Side-chain edits in a minibinder against a Nitrospira Lcl C-terminal domain-containing protein

The starting design was a 63-residue minibinder, modelled with its third strand and second helix against the target, an Lcl C-terminal domain-containing protein from Nitrospira.

Target sequence: MLKRFLGSMGIILACTMPSFAVPLESWDDKIPNGSQRFKVLSEFNDEAVLDKETQLVWERAPYSLSFIWKDARGSCPFKIIGGRRGWRLPSFVELMSLVDPTANASPLLPPGHPFSNIHAVPGDFYWSATTSADVTTDAWEVFFGQGTTGPGDKMQMHFVWCVRGPMNADQY

Starting sequence: MKEKIEKALKKLFPEVEIVYDPKTDSYIITVKNKKGREMTVRIKVSALKDVNEVIETLKGFRQ

In silico complex, binder last:
Amino acid sequence: MLKRFLGSMGIILACTMPSFAVPLESWDDKIPNGSQRFKVLSEFNDEAVLDKETQLVWERAPYSLSFIWKDARGSCPFKIIGGRRGWRLPSFVELMSLVDPTANASPLLPPGHPFSNIHAVPGDFYWSATTSADVTTDAWEVFFGQGTTGPGDKMQMHFVWCVRGPMNADQY
Amino acid sequence: MKEKIEKALKKLFPEVEIVYDPKTDSYIITVKNKKGREMTVRIKVSALKDVNEVIETLKGFRQ
């Protein structure tokens, strides 16, 4: 009788070896704080940012140039950012992934984010690569001042925020 | 600042046009490469600290 209980105590000691339980909030893929979500990449000379929620890599400080949509889409592939090529215009969904509607300051990005030079006054839109299904002369755009979106005429001139990701052209 | 941008871009492109737009307080810059293709960019004067931003954006288009 007593010997079986001593063996059970040995099993109890083995139960103390499991990896520590991960807190319930830490198994959530959401990263609520911009300083934890975003990593400035030293391998890109601190000129690019990894988004840990999406695994996309964004330029840290987009230029203050605006383009018609055709030229916006063509501009990113020519850039060398942080010594790296493979940049593209983001899709609408990718660009929207940066919007934090709960942010308490403009631009509406996750608080503690490492980005700079993001234009967010009225009229400051960012192009996506996504053509509007309803009006093919329009493409989707994002206003980070309010986190709002809409289709815009492709002949309008808007800002560009280049992105690089695991599903982009550098996979080829 | 306009003259500095124009001088630098004329080294890269056979045709360069820079127009000031008073409605947006911006330079509208059109370059044509050797194949005759155009690219047009806008930059607000207030945002233009360094001509290098314009040059670096456009230099890959010269071909």

The binder's strand paired with the backbone of target S66 through R42, and K44 formed a salt bridge with target D124. The helix lay against target Y63, L65 and F67. All structures and effects were obtained by computation, not by experiment. Each design was compared with the parent sequence, the best found up to that point. Residues belong to the binder unless marked as the target's.

Design 1 combined E38A and M39R. E38 had grazed target K70 and D71, and M39 had rested on target D71. The pair was predicted to weaken binding greatly. R39 gained a salt bridge to target D71 while A38 made no lasting contact, so the contacts did not explain the loss.

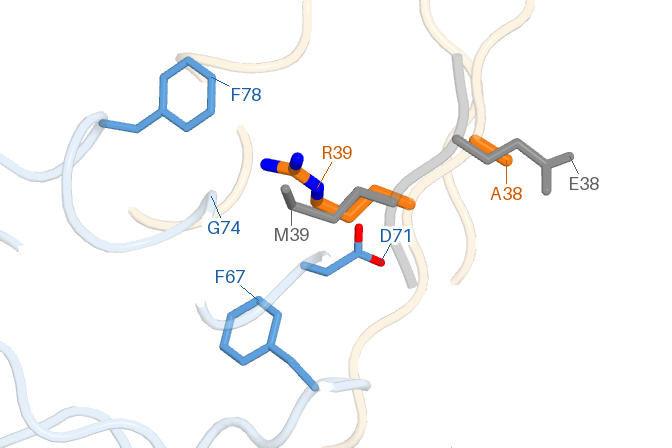
M39R and E38A near target F67, D71, G74 and F78, with old side chains gray, new ones orange and target residues blue. Throughout, dashed lines are the polar contacts of just the one model drawn; the text counts only contacts that most of the models share.

Design 2 carried V41Y and E53Q. V41 had touched target L65 and F67, while E53 had met target Y63 and hydrogen-bonded to the target S64 backbone. The edits were predicted to be very harmful. Y41 kept the same neighbours, but both the hydrogen bond and I43's contact with target S64 disappeared. The ring may have crowded the strand.

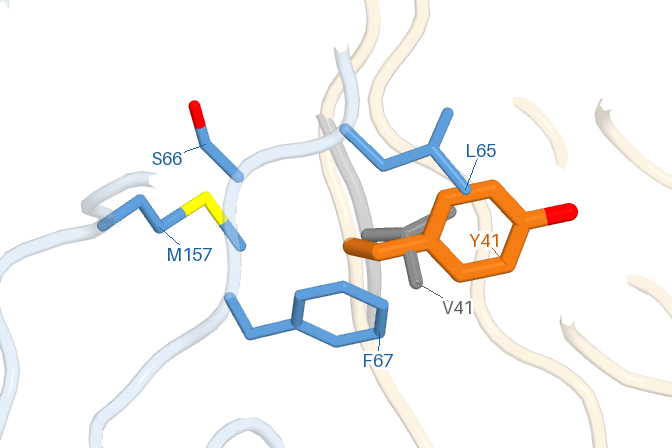
V41Y beside target L65, S66, F67 and M157.

In design 3, R42H and I43N replaced residues that had contacted target S66 and M157, and target S64 and L65, respectively. Predicted binding weakened sharply, and the binder could not be placed reliably. Making position 43 polar may have removed hydrophobic support for the strand pairing.

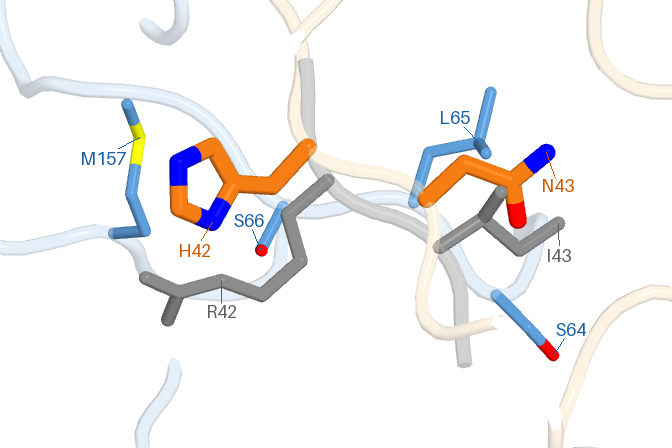
R42H and I43N with target S64, L65, S66 and M157.

Design 4 introduced E38Y, M39Q and R42F, at two positions near target D71 and the one paired with target S66. This was predicted to be strongly harmful. The binder's placement was too uncertain to trace the loss to any one edit.

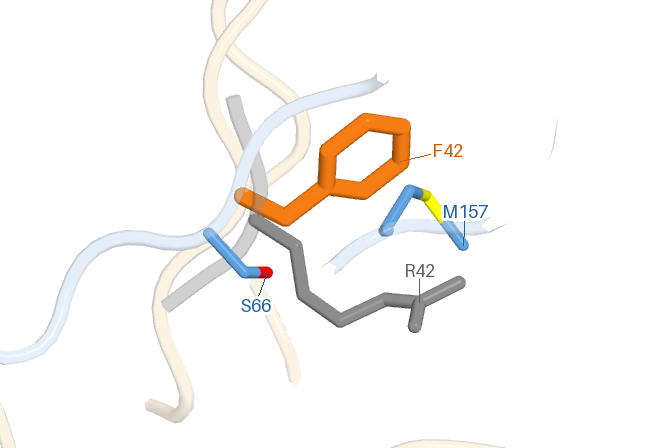
R42F beside target S66 and M157.

Design 5 made A8E and K32R, in the first helix and second strand, where neither residue had consistently reached the target. Both together were predicted to be harmless but unhelpful, and were not kept. The new side chains also stayed clear of the interface.

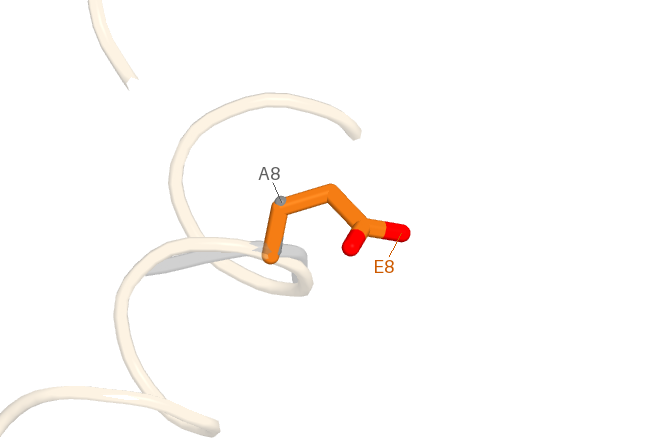
A8E, with no target residue near enough to be drawn.

Design 6 paired V41A with T57Q, where both old residues had lain against target L65 and F67. The pair was predicted to strengthen binding and entered the parent sequence. Q57 additionally reached target Y63 and K79 and hydrogen-bonded to the target L65 backbone. L58 joined A41 on target L65 and F67, although E53 lost its contacts. The smaller alanine may have let the helix settle closer, while the longer glutamine reached a backbone partner.

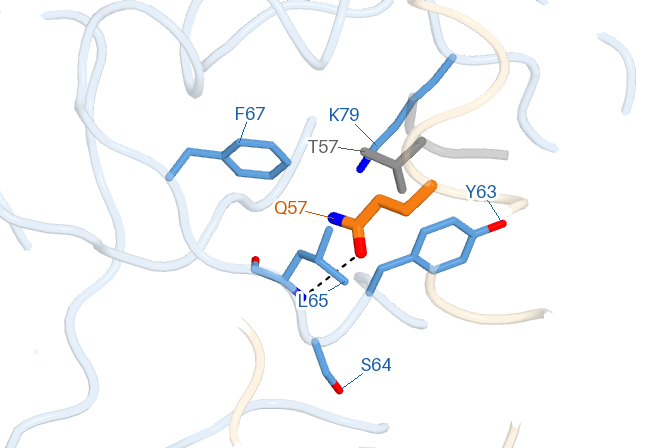
T57Q among target Y63, S64, L65, F67 and K79.

Design 7 applied I43M and V54A to two residues touching target L65, with I43 also meeting target S64. Binding was predicted to weaken. M43 retained only target L65, A54 fell out of contact, and Q57 and L58 left target F67. The branched side chains had probably fitted this hydrophobic patch more snugly.

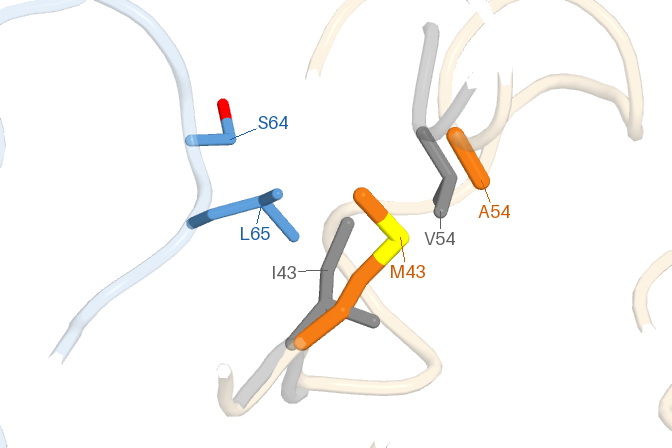
I43M and V54A near target S64 and L65.

Design 8 contained K7R and M39F. K7 had lain away from the interface, and M39 by then touched target F67, D71 and S75. The edits were predicted to be helpful and joined the parent sequence. R7 remained remote and F39 touched only target D71, but new contacts linked F61 to target F67, I28 to target M157, and the E38 backbone to target K70. The ring may have helped by positioning its neighbours.

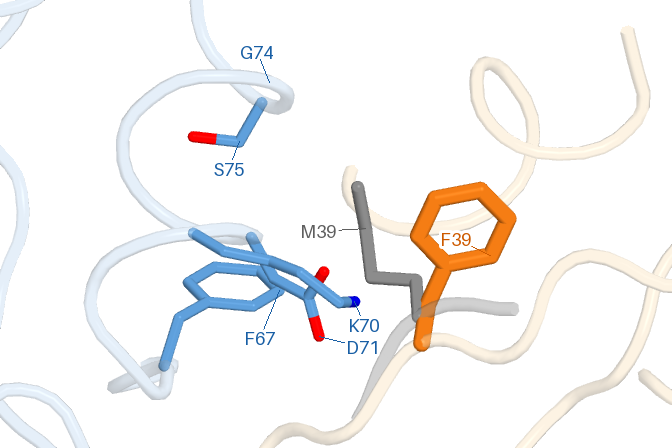
M39F with target F67, K70, D71, G74 and S75.

Design 9 combined E56D and R62A. E56 had brushed target Y63, and R62 had lacked a lasting partner. Predicted binding was essentially unchanged, and the parent sequence stood. D56 rested on target Y63 and A62 remained free, suggesting that neither position bore much load.

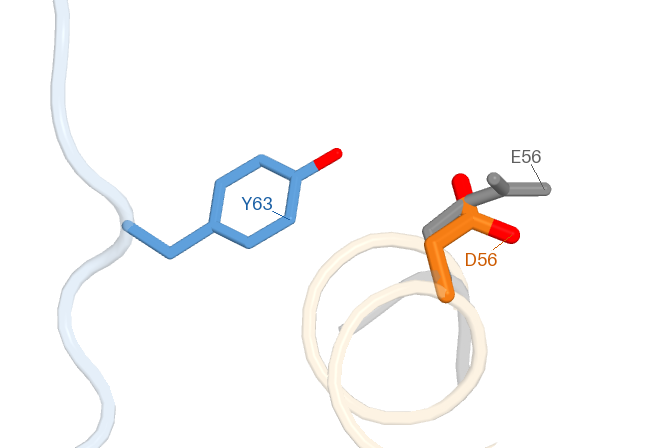
E56D beside target Y63.

Design 10 carried R42F and F61V. R42 had hydrogen-bonded to target S66 and the target M157 backbone, and F61 had covered target F67, G74, S75 and F78. A large weakening of binding was predicted. F42 preserved the backbone pairing but not the side-chain hydrogen bonds, V61 reached only target F78, and K44's salt bridge broke. Valine was probably too small to span the surface that F61 had covered.

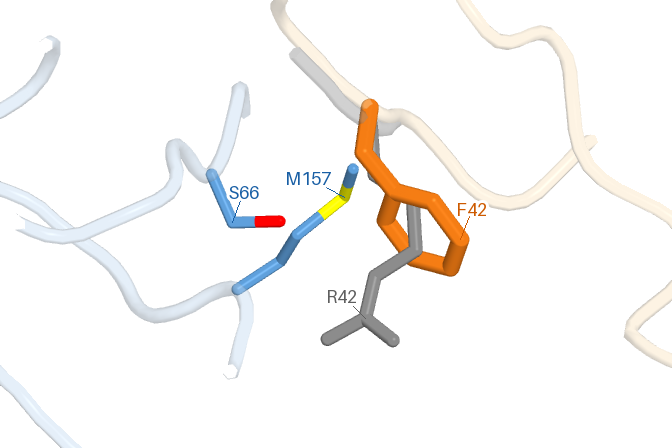
R42F against target S66 and M157.

Design 11 brought together R42K, A47Y and R62A. R42 had engaged target S66 and M157, A47 had skimmed target S64 and H119, and R62 had been free. The set was predicted to strengthen binding and was adopted into the parent sequence. K42 kept the backbone pairing and target M157 contact, without arginine's extra hydrogen bonds, and A62 touched nothing. Y47 lay against target H119, D124 and F159 and hydrogen-bonded to target D124. Its ring and hydroxyl plausibly supplied the gain, though it was not tested alone.

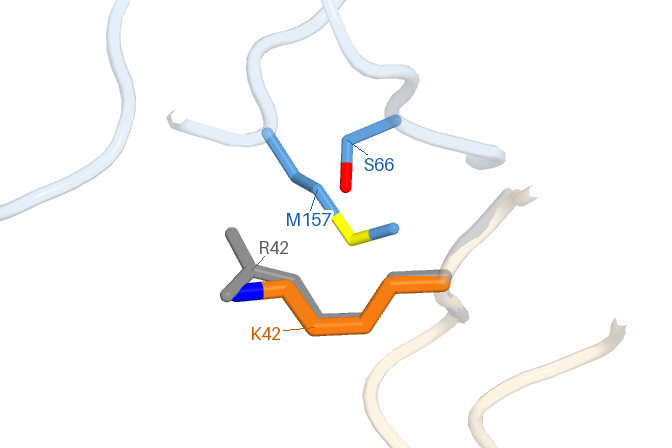
R42K with target S66 and M157.

Design 12 made K42S, Q57M and F61H. K42 had touched target S66 and M157, Q57 had bonded to the target L65 backbone, and F61 had spanned target F67 and the helix bearing target F78. The combination was predicted to be harmful. S42 lost target M157, and H61 kept only target S75 and F78. M57 added target K79 and V160, but could not donate the hydrogen bond. Any of these losses could have contributed.

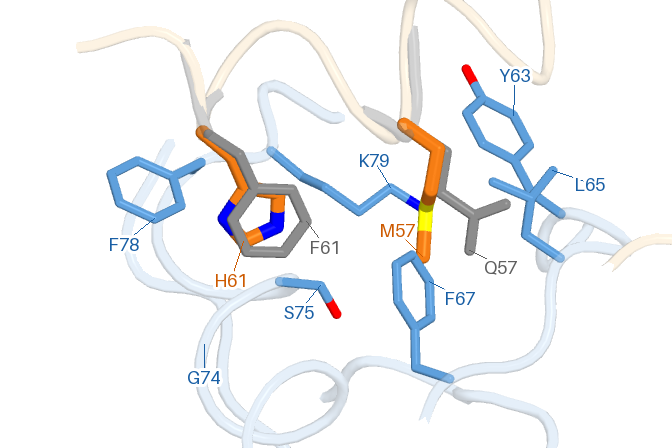
Q57M and F61H near target Y63, L65, F67, F78 and K79.

In design 13, A41F altered the residue facing target L65 and F67, and K42R restored arginine opposite target S66 and M157. Binding was predicted to weaken substantially. R42 regained its hydrogen bonds and F41 kept alanine's partners, but Q57 lost both its hydrogen bond and target F67. Since earlier parent sequences had accommodated arginine, crowding by F41 was the likelier cause.

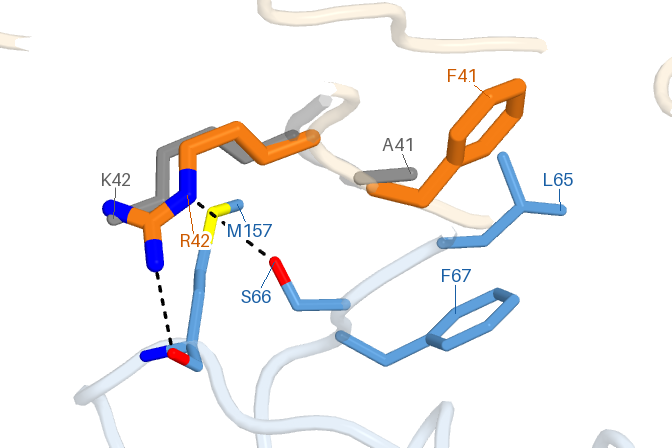
K42R and A41F with target L65, S66, F67 and M157.

Design 14 introduced E53K and E56Q, both at residues touching target Y63. They were predicted to be harmless, without benefit, and were dropped. K53 still met the tyrosine while Q56 did not, suggesting that neither negative charge was essential.

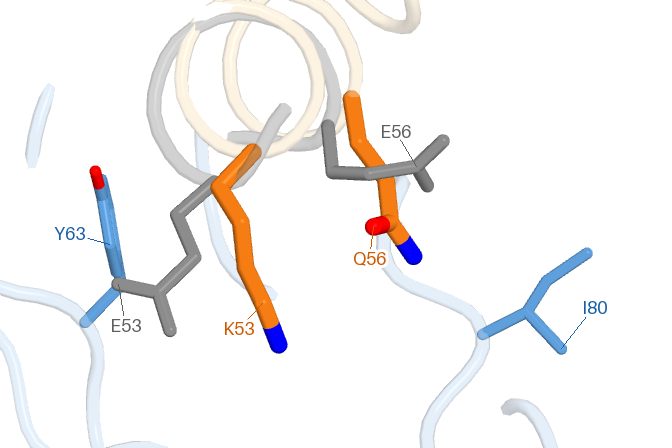
E53K and E56Q near target Y63 and I80.

Design 15 comprised K42N, G60L and F61I. K42 had paired with target S66, G60 had grazed target F78, and F61 had stretched from target F67 to F78. Weaker binding was predicted. N42 added a hydrogen bond to target S66, but L60 made only glancing contacts, I61 held only target F78, and A41 and I43 left target L65. The added aliphatic bulk apparently could not replace a flat ring.

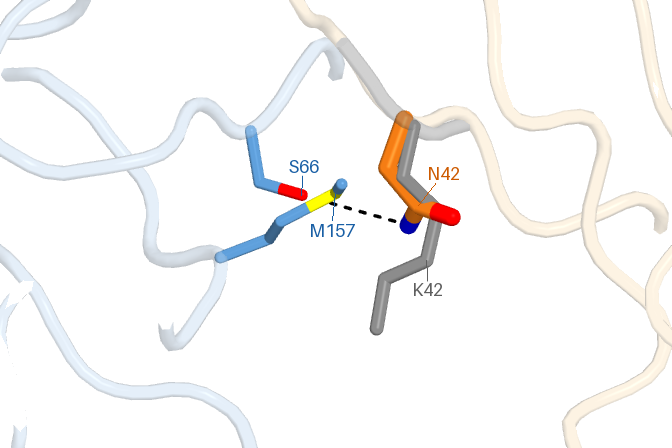
K42N beside target S66 and M157.

Design 16 paired E38K with E56D, where the glutamates had skirted target K70 and D71 and touched target Y63, respectively. The edits were predicted to be neutral and were not retained. K38 only brushed target D71, and D56 hydrogen-bonded to target Y63, a peripheral bond that perhaps offered little over water.

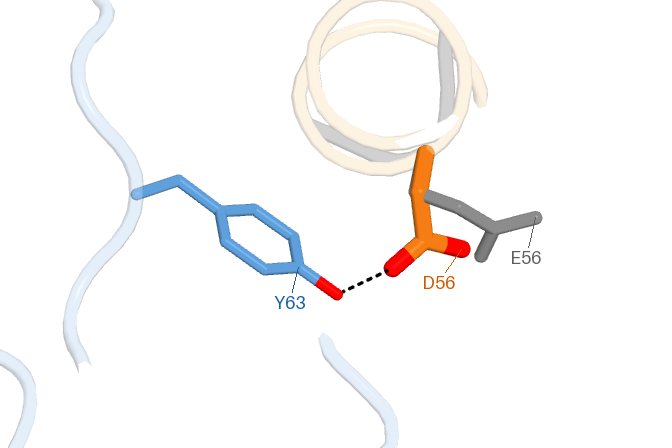
E56D with target Y63.

Design 17 used L58M and F61G. Both old residues had touched target F67, with L58 also on target L65 and F61 on the helix bearing target F78. The pair was predicted to weaken binding. M58 and G61 made only faint contacts, and the T40 backbone lost its hydrogen bond to target D71. Hydrophobic coverage had probably become too thin.

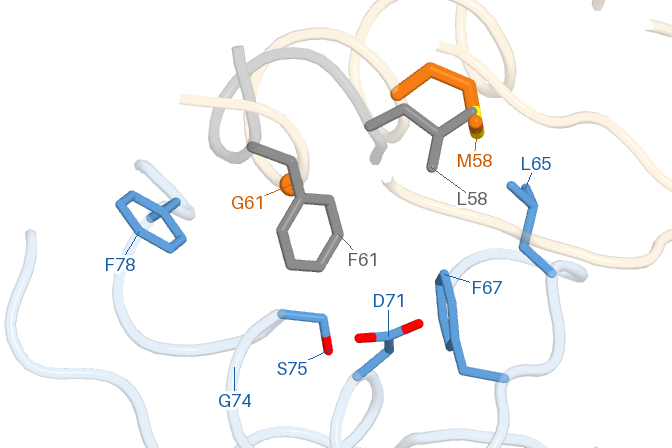
F61G and L58M among target L65, F67, D71, G74, S75 and F78.

Design 18 combined F39Y, L58T and F61W. F39 had rested on target D71, L58 on target L65 and F67, and F61 between target F67 and F78. These edits were predicted to be harmful. Y39 kept its partner, but T58 scarcely reached target L65 and W61 touched only target F67. Threonine may have been too short, and tryptophan the wrong shape.

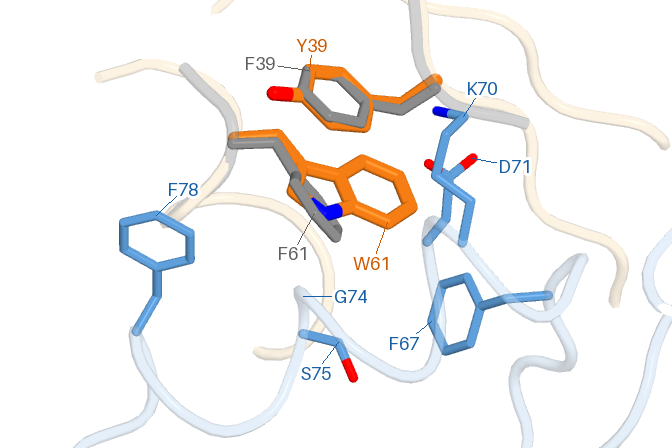
F61W and F39Y near target F67, K70, D71, G74, S75 and F78.

Design 19 carried F39N, A41I and Y47H. F39 had met target D71, A41 target L65 and F67, and Y47 target H119, D124 and F159. Predicted binding weakened greatly. N39 and I41 kept their partners, but H47 touched only target S64 and H119, and V54, Q57 and L58 lost interactions with target L65. Crowding at position 41 and the shorter reach of histidine may both have mattered.

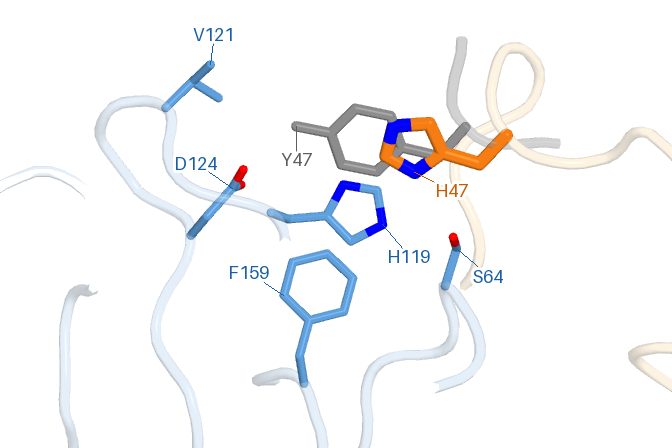
Y47H with target S64, H119, V121, D124 and F159.

The best overall was design 11, carrying K7R, M39F, V41A, R42K, A47Y, T57Q and R62A. Its interface was modelled with confidence, and it was predicted to bind much more strongly than the starting design.

Final sequence: MKEKIERALKKLFPEVEIVYDPKTDSYIITVKNKKGREFTAKIKVSYLKDVNEVIEQLKGFAQ

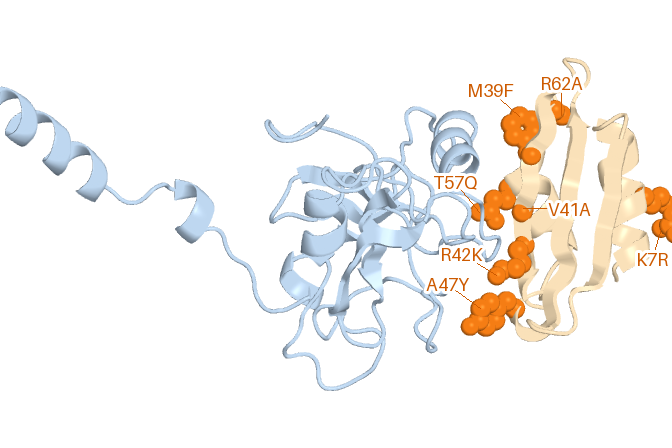
The final complex, with the target pale blue, the binder pale orange and side chains differing from the start as orange spheres.

Although every design changed several residues at once, the predictions favored a consistent arrangement. The strand paired with target S66, with a long lysine or arginine at position 42 reaching target M157. Small A41 and hydrophobic I43, V54 and L58 covered the patch around target L65 and F67, while Q57 bonded to the target L65 backbone. F61 bridged target F67 and F78, F39 rested on target D71, and K44 and Y47 supplied a salt bridge and a hydrogen bond to target D124. Positions 38, 53, 56 and 62 tolerated some variation. The predictions favored avoiding bulk at position 41, smaller or polar residues in the hydrophobic patch, and any of the tested replacements for F61.